Nanobody substitutions against a DUF1902 protein

The target is a DUF1902 domain-containing protein from the Parcubacteria group. Its binding site combines beta strands with neighboring helices and a loop, and the binder is a nanobody of 126 residues.

Target sequence: MENTPKKGQYRWLVFKKGEEWIAAALEFNIVEVGDDPKKVLYELEQSVRGYIEATSEIKDFRPQLVNQILNQSPEEEYEKLWYQLMERSQKREPVPSYVFDFGTRNLAVNA

Starting nanobody: EVQLVESGGGVVQPGGSLRLSCAASGFFFDFHDMYWYRQAAGIERELIASISSGGTTKYVDSVKGRFTISRDNSENTMYLQMNSLRAEDTGLYYCAKNYIADDDPDEEPDPSYLVWGQGTLVTVSS

Predicted complex (target, then binder):
Amino acid sequence: MENTPKKGQYRWLVFKKGEEWIAAALEFNIVEVGDDPKKVLYELEQSVRGYIEATSEIKDFRPQLVNQILNQSPEEEYEKLWYQLMERSQKREPVPSYVFDFGTRNLAVNA
Amino acid sequence: EVQLVESGGGVVQPGGSLRLSCAASGFFFDFHDMYWYRQAAGIERELIASISSGGTTKYVDSVKGRFTISRDNSENTMYLQMNSLRAEDTGLYYCAKNYIADDDPDEEPDPSYLVWGQGTLVTVSS
């Protein structure tokens, strides 16, 4: 459990499901949906930024609350996809066509 | 689908200059660290320059002061300006990206986790 309000990292995915693009931030279980992969990633980044900012304003912030807010267990569908992508990377296989991109982002980068 | 297309290679005399381009598509170029590698005949590919998603550049000693890596995020293109070229600069020049968009500025890339272009040939001959 490594995220704090001041420092950390989250995993993100942008993939197509049916006719829609989904952007997900795994450690926060934040999801954006739309018809353009670049737009949904931008919306996801804005949602994460707002979430972190709201967290920094919480008074009486206890360690267990930090874990519940910043270090959530990801929804199974997204975490399963993440590890499939990591496995394909090790095998030097192409990213599946329904995945546009994926990566990590530092929490402090958008401050 | 990810595509990395190098261009700008050619034949040049010692002391000359070339500018290489790497046109990228099929991923979020802005979020990826990008790399130039080169490969002389019979030798393993060697990292020569890197540029992070945030624009931080690094160079190996043999090209410092002579080569400049840059990126234009609006054009999804990375560049390598090569000046004061020498015979030992001859080789195939490859553009590469990591599989994952990773904000890890201090980590040296593991070549097994890179995606490669086809290469562009640079020949420096007297």

Every structure and outcome here reflects a prediction of the interface, not a laboratory measurement. Residues are numbered sequentially along each chain, not by an antibody scheme. Each mutant carries substitutions in the template, meaning the best nanobody so far.

Does Y113L, in CDR3, bring about stronger binding than that of the starting template?

Result: No, predicted binding is about the same. Tyrosine rests against S89 and Q90 on a target helix, while leucine reaches only S89. The Q90 contact seems to count for little.

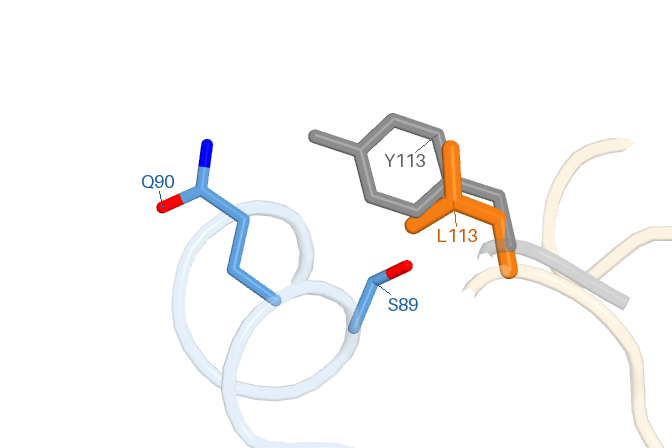
Y113L beside target S89 and Q90, with the old side chain in gray, the new one in orange and target residues in blue. Throughout, dashed lines are the polar contacts of just the one model drawn; the text follows the consensus of the predictions, so the two can differ.

Is Y99K+D102I, in CDR3, better, worse or a tie?

Result: Worse, by prediction. Binder Y99 lies against target S89 and V95 and hydrogen-bonds to the E93 backbone, while binder D102 only grazes target T104. The mutant cannot be placed reliably, so its contacts are unknown. A charged lysine may suit the tyrosine's surroundings poorly, but the substitutions are not separated.

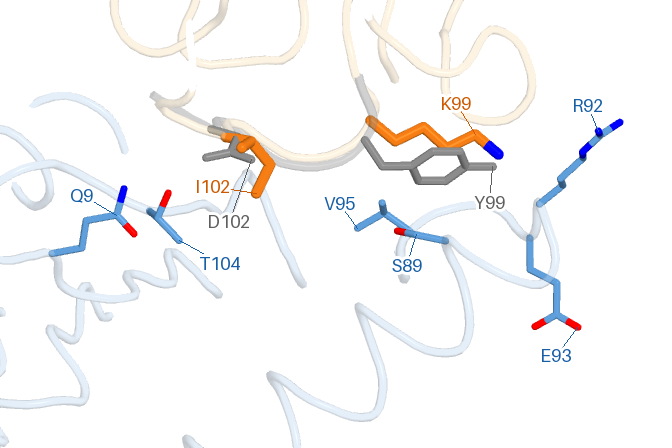
Y99K+D102I with target S89, R92, E93, V95 and T104.

Does F28A, in CDR1, weaken or strengthen the association?

Result: It strengthens the predicted association and becomes the template. Phenylalanine contacts target W12, V14, P37, K38, L41, F100 and D101. Alanine keeps only D101, including the backbone hydrogen bond. Elsewhere, binder Y99 gains packing against target E93 and binder S112 a backbone hydrogen bond to target R92, while binder Y113 eases off target Q90. Perhaps the bulky ring keeps the nanobody from seating comfortably.

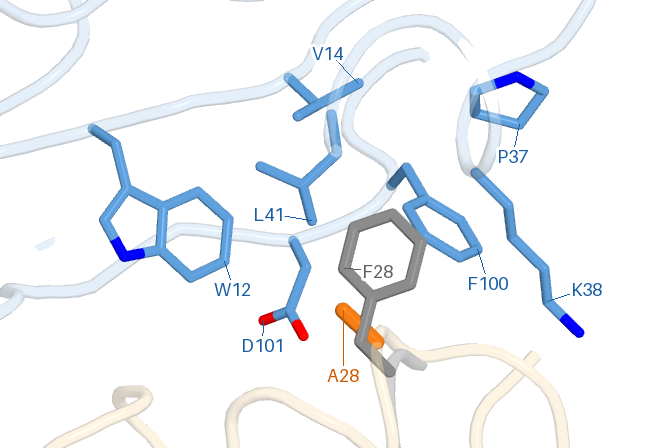
F28A with target W12, V14, P37, K38, L41, F100 and D101.

Does D102I+Y113L help or hurt?

Result: Neither, in the prediction. Isoleucine skims target T104 as aspartate did, and leucine keeps only the S89 part of tyrosine's faint contact with target S89 and Q90. Neither hydrophobic replacement appears to find much surface to bury.

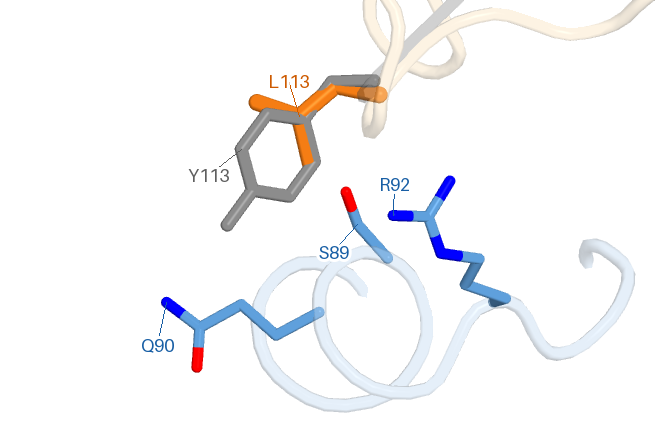
The Y113L substitution of this pair, with target S89, Q90 and R92.

Is binding tighter or looser after Y113L alone?

Result: Neither, really, as modelled. Tyrosine merely brushes target S89 and Q90 in this template, and leucine brushes S89, so there is probably little to lose.

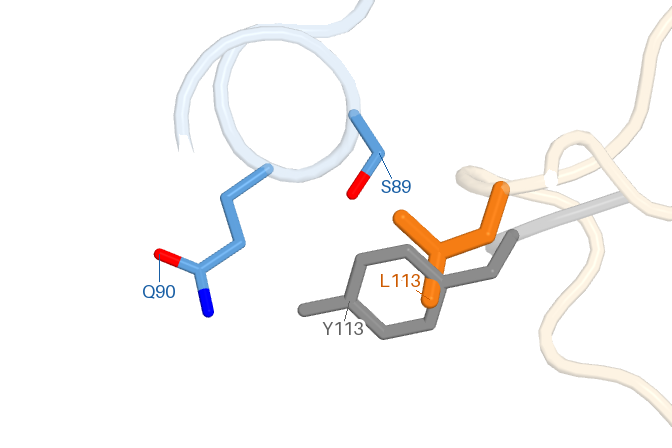
Y113L with target S89 and Q90.

If E107Y+Y113L were the only difference from the template, would binding remain the same?

Result: Yes, it is expected to stay about level. Binder position 107, in CDR3, makes no lasting target contact as glutamate or tyrosine. At 113, light contact with target S89 and Q90 becomes light contact with S89 and R92.

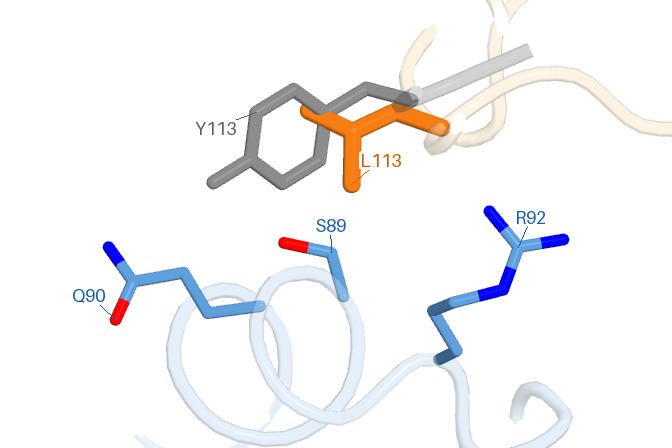
The Y113L half of the mutant, with target S89, Q90 and R92.

Does D33N+D102I bring about stronger binding than the template's?

Result: Yes, stronger binding is predicted, and both substitutions are carried forward. The contacts do not explain it: CDR1 position 33 has no stable target partner before or after, and position 102 still just grazes target T104. Each substitution removes a negative charge, which might help against a target rich in acidic residues. The earlier tie containing D102I hints at D33N, but does not isolate it.

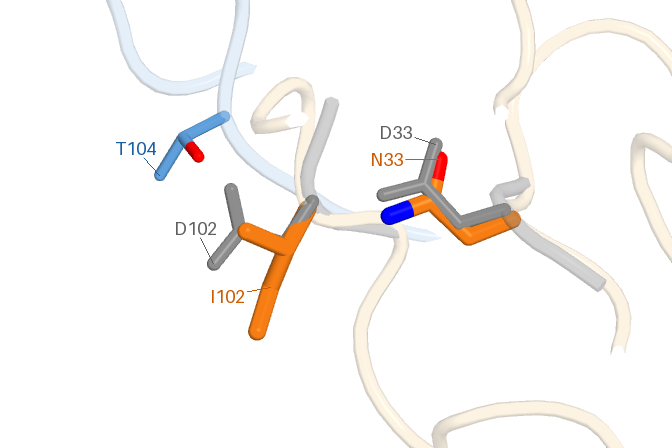
D33N+D102I with target T104.

On this new template, is Y113L better, worse or a tie?

Result: A predicted tie. Tyrosine's packing against target Q90 gives way to a slight touch on S89. Binder I100 shifts from target M86 to W82, and binder D103 gains a backbone hydrogen bond with target T104, with no evident net benefit.

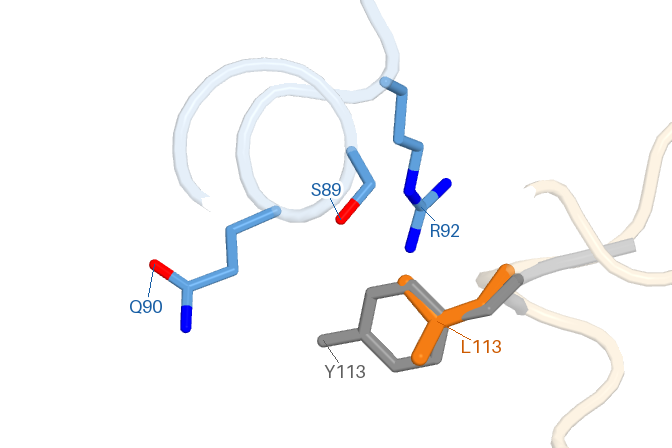
Y113L near target S89, Q90 and R92.

Does A101V, in CDR3, weaken or strengthen the association?

Result: It weakens the modelled association. Both residues touch target W12 and form backbone-to-backbone hydrogen bonds with target F102 and T104, as paired strands do. Binder I100 again moves from target M86 to W82. Since the pairing survives, the cause is uncertain, but branched valine may crowd a space that suits a methyl group.

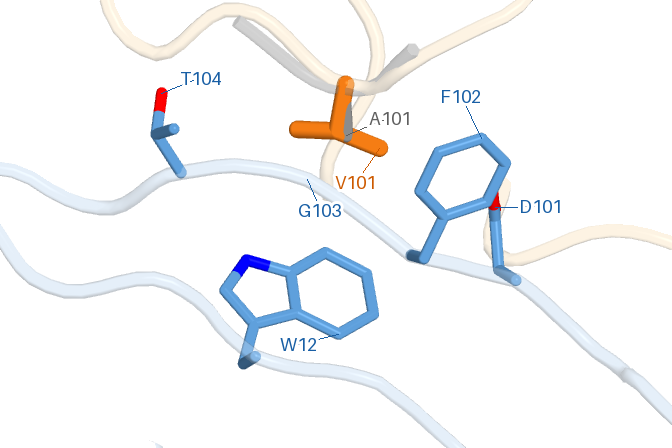
A101V with target W12 and the strand from D101 to T104.

Does Y99L help or hurt?

Result: It helps predicted binding and joins the template. Tyrosine by now touches target R88, S89, E93, P94, V95 and F102, hydrogen-bonding to the E93 and V95 backbones. Leucine meets just target S89 and R92. Those losses do not explain a gain, though a smaller, uncharged side chain may fit more easily where the helix meets the loop.

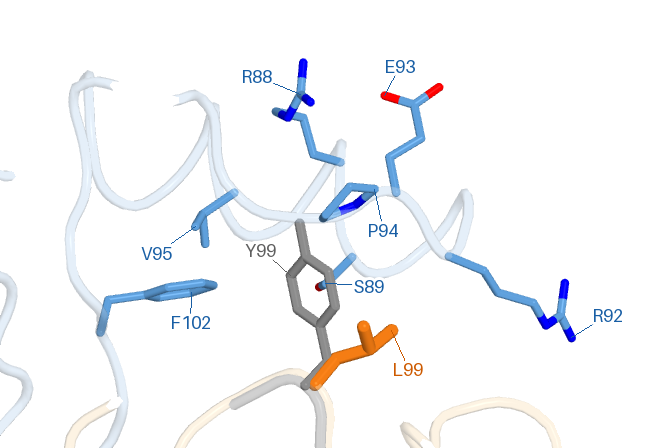
Y99L with target R88, S89, R92, E93, P94, V95 and F102.

Is binding tighter or looser after A28F+G54D?

Result: Looser, as computed. Phenylalanine reaches beyond target D101 into the patch around W12, V14 and L41 again, while CDR2 position 54 has no consistent contact either way. CDR3 shifts: binder L99 and Y113 lose packing against target R92, although binder L114 gains a backbone hydrogen bond to it. The F28A outcome points to the ring as the likely cause, but G54D may contribute.

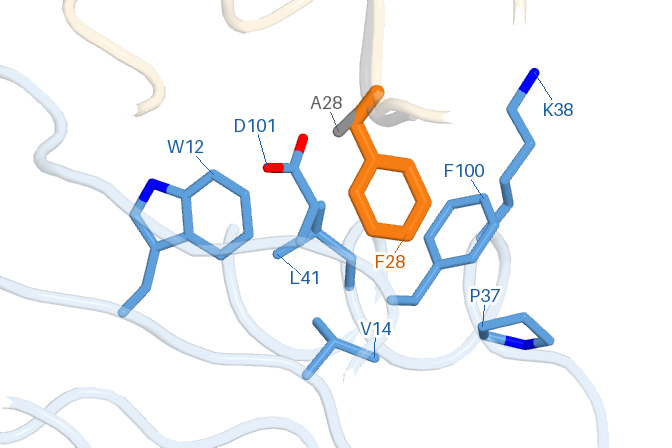
A28F with target W12, V14, P37, K38, L41, F100 and D101.

If Y113L were the only difference from the present template, would binding remain the same?

Result: Yes, the prediction hardly moves. Tyrosine lies against target S89, Q90 and R92, whereas leucine only skims S89 and R92. A new backbone hydrogen bond from binder L114 to target R92 may offset any loss.

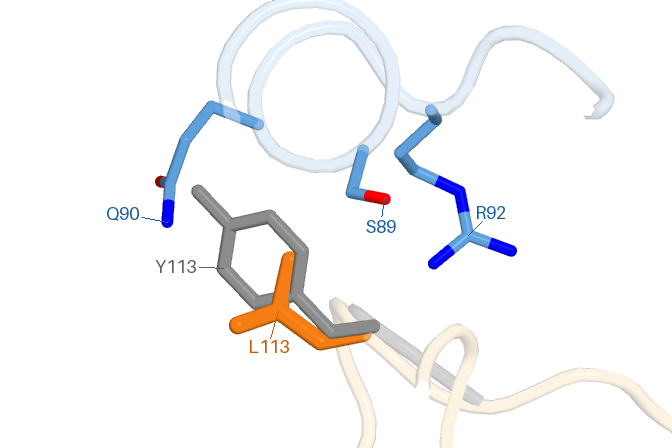
Y113L alongside target S89, Q90 and R92.

Does Y113G bring about stronger binding?

Result: No, predicted binding roughly matches the template's. Of tyrosine's contacts, glycine keeps only a trace with target R92, and binder L99 loses its hold on that arginine. Since even removing the side chain is tolerated, it appears dispensable.

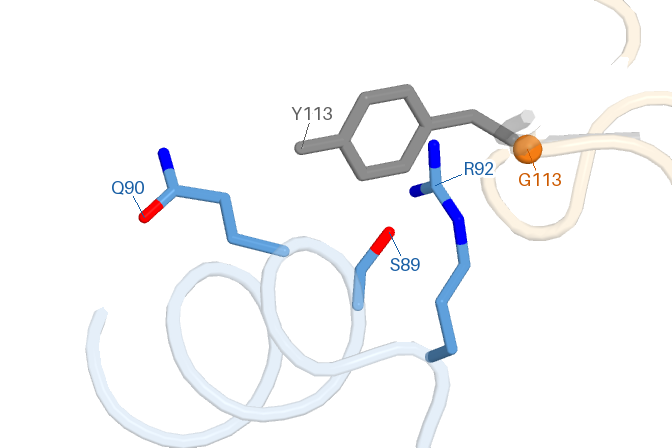
Y113G with target S89, Q90 and R92.

Is F31I, in CDR1, better, worse or a tie?

Result: Far worse, by prediction. Phenylalanine sits among target W12, L41, E45 and R105, but isoleucine reaches only W12. Among other shifts, binder D103 loses packing against target N106. A shorter, branched side chain apparently cannot fill the space that the flat ring spans.

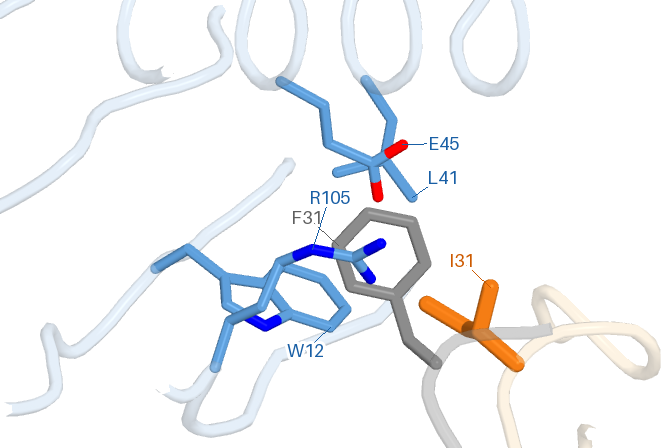
F31I with target W12, L41, E45 and R105.

Does I100G+Y113I weaken or strengthen the association?

Result: It is predicted to do neither. Binder I100 contacts target M86, S89 and F102, while glycine only grazes target D101 and F102. Position 113 keeps target R92 alone. Binder L99 trades target R92 for R88, P94 and V95, which may compensate.

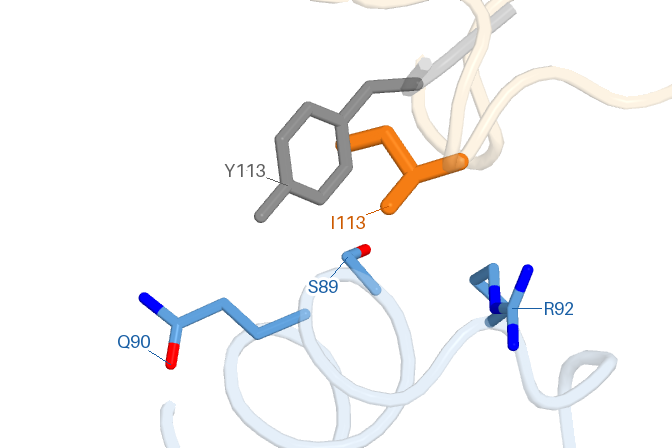
The Y113I substitution of this pair, with target S89, Q90 and R92.

Does F27P, in CDR1, help or hurt?

Result: It hurts predicted binding severely. Proline sits against target F100 and D101, which phenylalanine only brushed, yet binder A28 loses its backbone hydrogen bond to target D101. Binder L99 and Y113 also lose some packing. Proline restricts the backbone and probably bends the loop away from its hydrogen-bonding geometry.

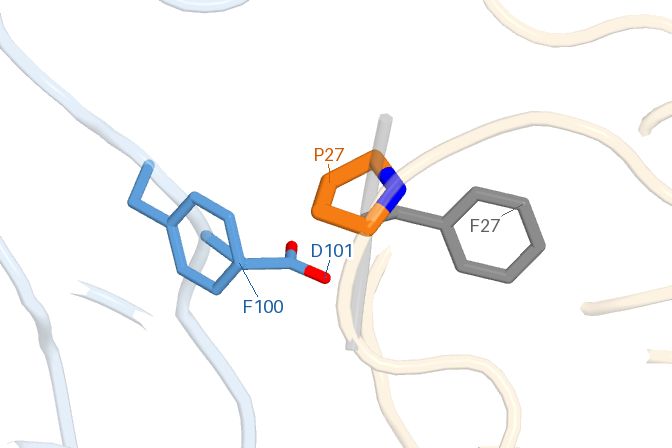
F27P with target F100 and D101.

Is binding tighter or looser after F31Y+D103T?

Result: Much looser, as modelled. Tyrosine keeps the ring's contacts with target W12, L41 and R105, and hydrogen-bonds to E45. In CDR3, aspartate's salt bridge to target R105 and hydrogen bonds to N106 vanish, leaving threonine in faint contact with T104, R105 and N106. Losing that polar network is a plausible cause, but burying a hydroxyl at 31 could also be costly.

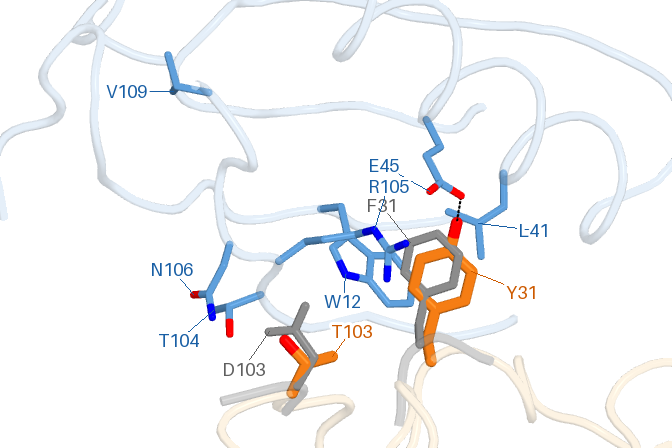
F31Y+D103T with target W12, L41, E45, T104, R105 and N106.

If F31E were the only difference from the template, would binding remain the same?

Result: No, it is expected to fall sharply. Glutamate still touches target W12 and forms a salt bridge with R105, but it loses L41 and brings a negative charge close to target E45. Repulsion and lost hydrophobic packing likely outweigh the new ion pair.

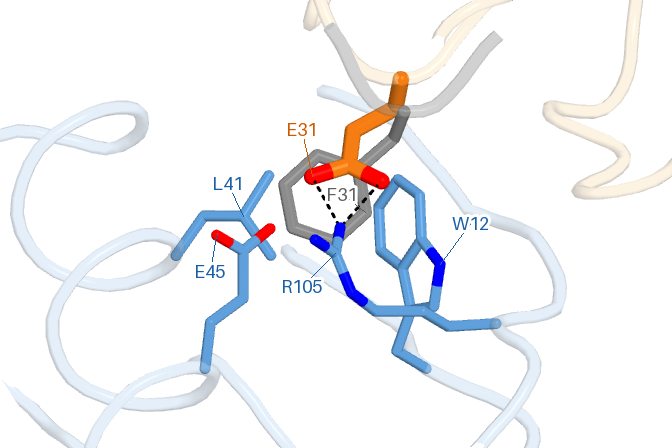
F31E with target W12, L41, E45 and R105.

The best design overall is F28A+D33N+Y99L+D102I. It is predicted to bind far better than the starting nanobody, and its interface is modelled with confidence.

Final sequence: EVQLVESGGGVVQPGGSLRLSCAASGFAFDFHNMYWYRQAAGIERELIASISSGGTTKYVDSVKGRFTISRDNSENTMYLQMNSLRAEDTGLYYCAKNLIAIDDPDEEPDPSYLVWGQGTLVTVSS

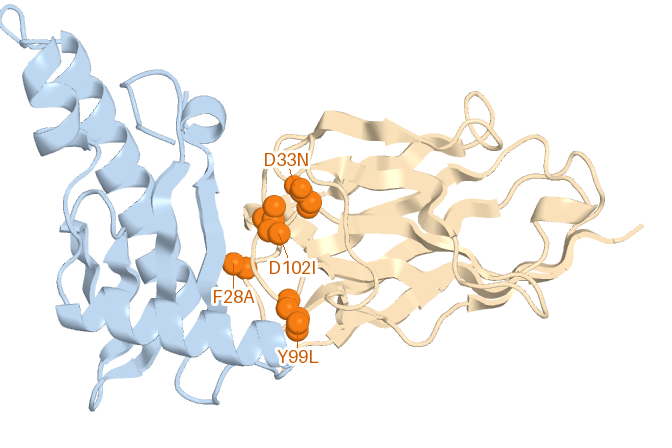
The whole final complex, with the target in pale blue, the binder in pale orange and side chains that differ from the start as orange spheres.

For this target, the predictions favor phenylalanine at binder position 31, lodged among target W12, L41, E45 and R105. They favor small side chains where the binder's backbone bonds to the target strand: alanine at 28 against target D101, and alanine at 101 against target F102 and T104. Leucine is preferred to tyrosine at binder position 99. Paired substitutions give weaker support for aspartate at 103, facing target R105 and N106, and for neutral asparagine and isoleucine at 33 and 102. Binder H32 also hydrogen-bonds to target D101 but is untested, whereas position 113, and perhaps 100, tolerates change.

In the binder, the predictions argue against proline at 27, phenylalanine at 28, isoleucine or glutamate at 31, valine at 101 and possibly lysine at 99. At positions 28 and 99 they favor the side chain that touches less of the target, so fit appears to matter more than the extent of contact.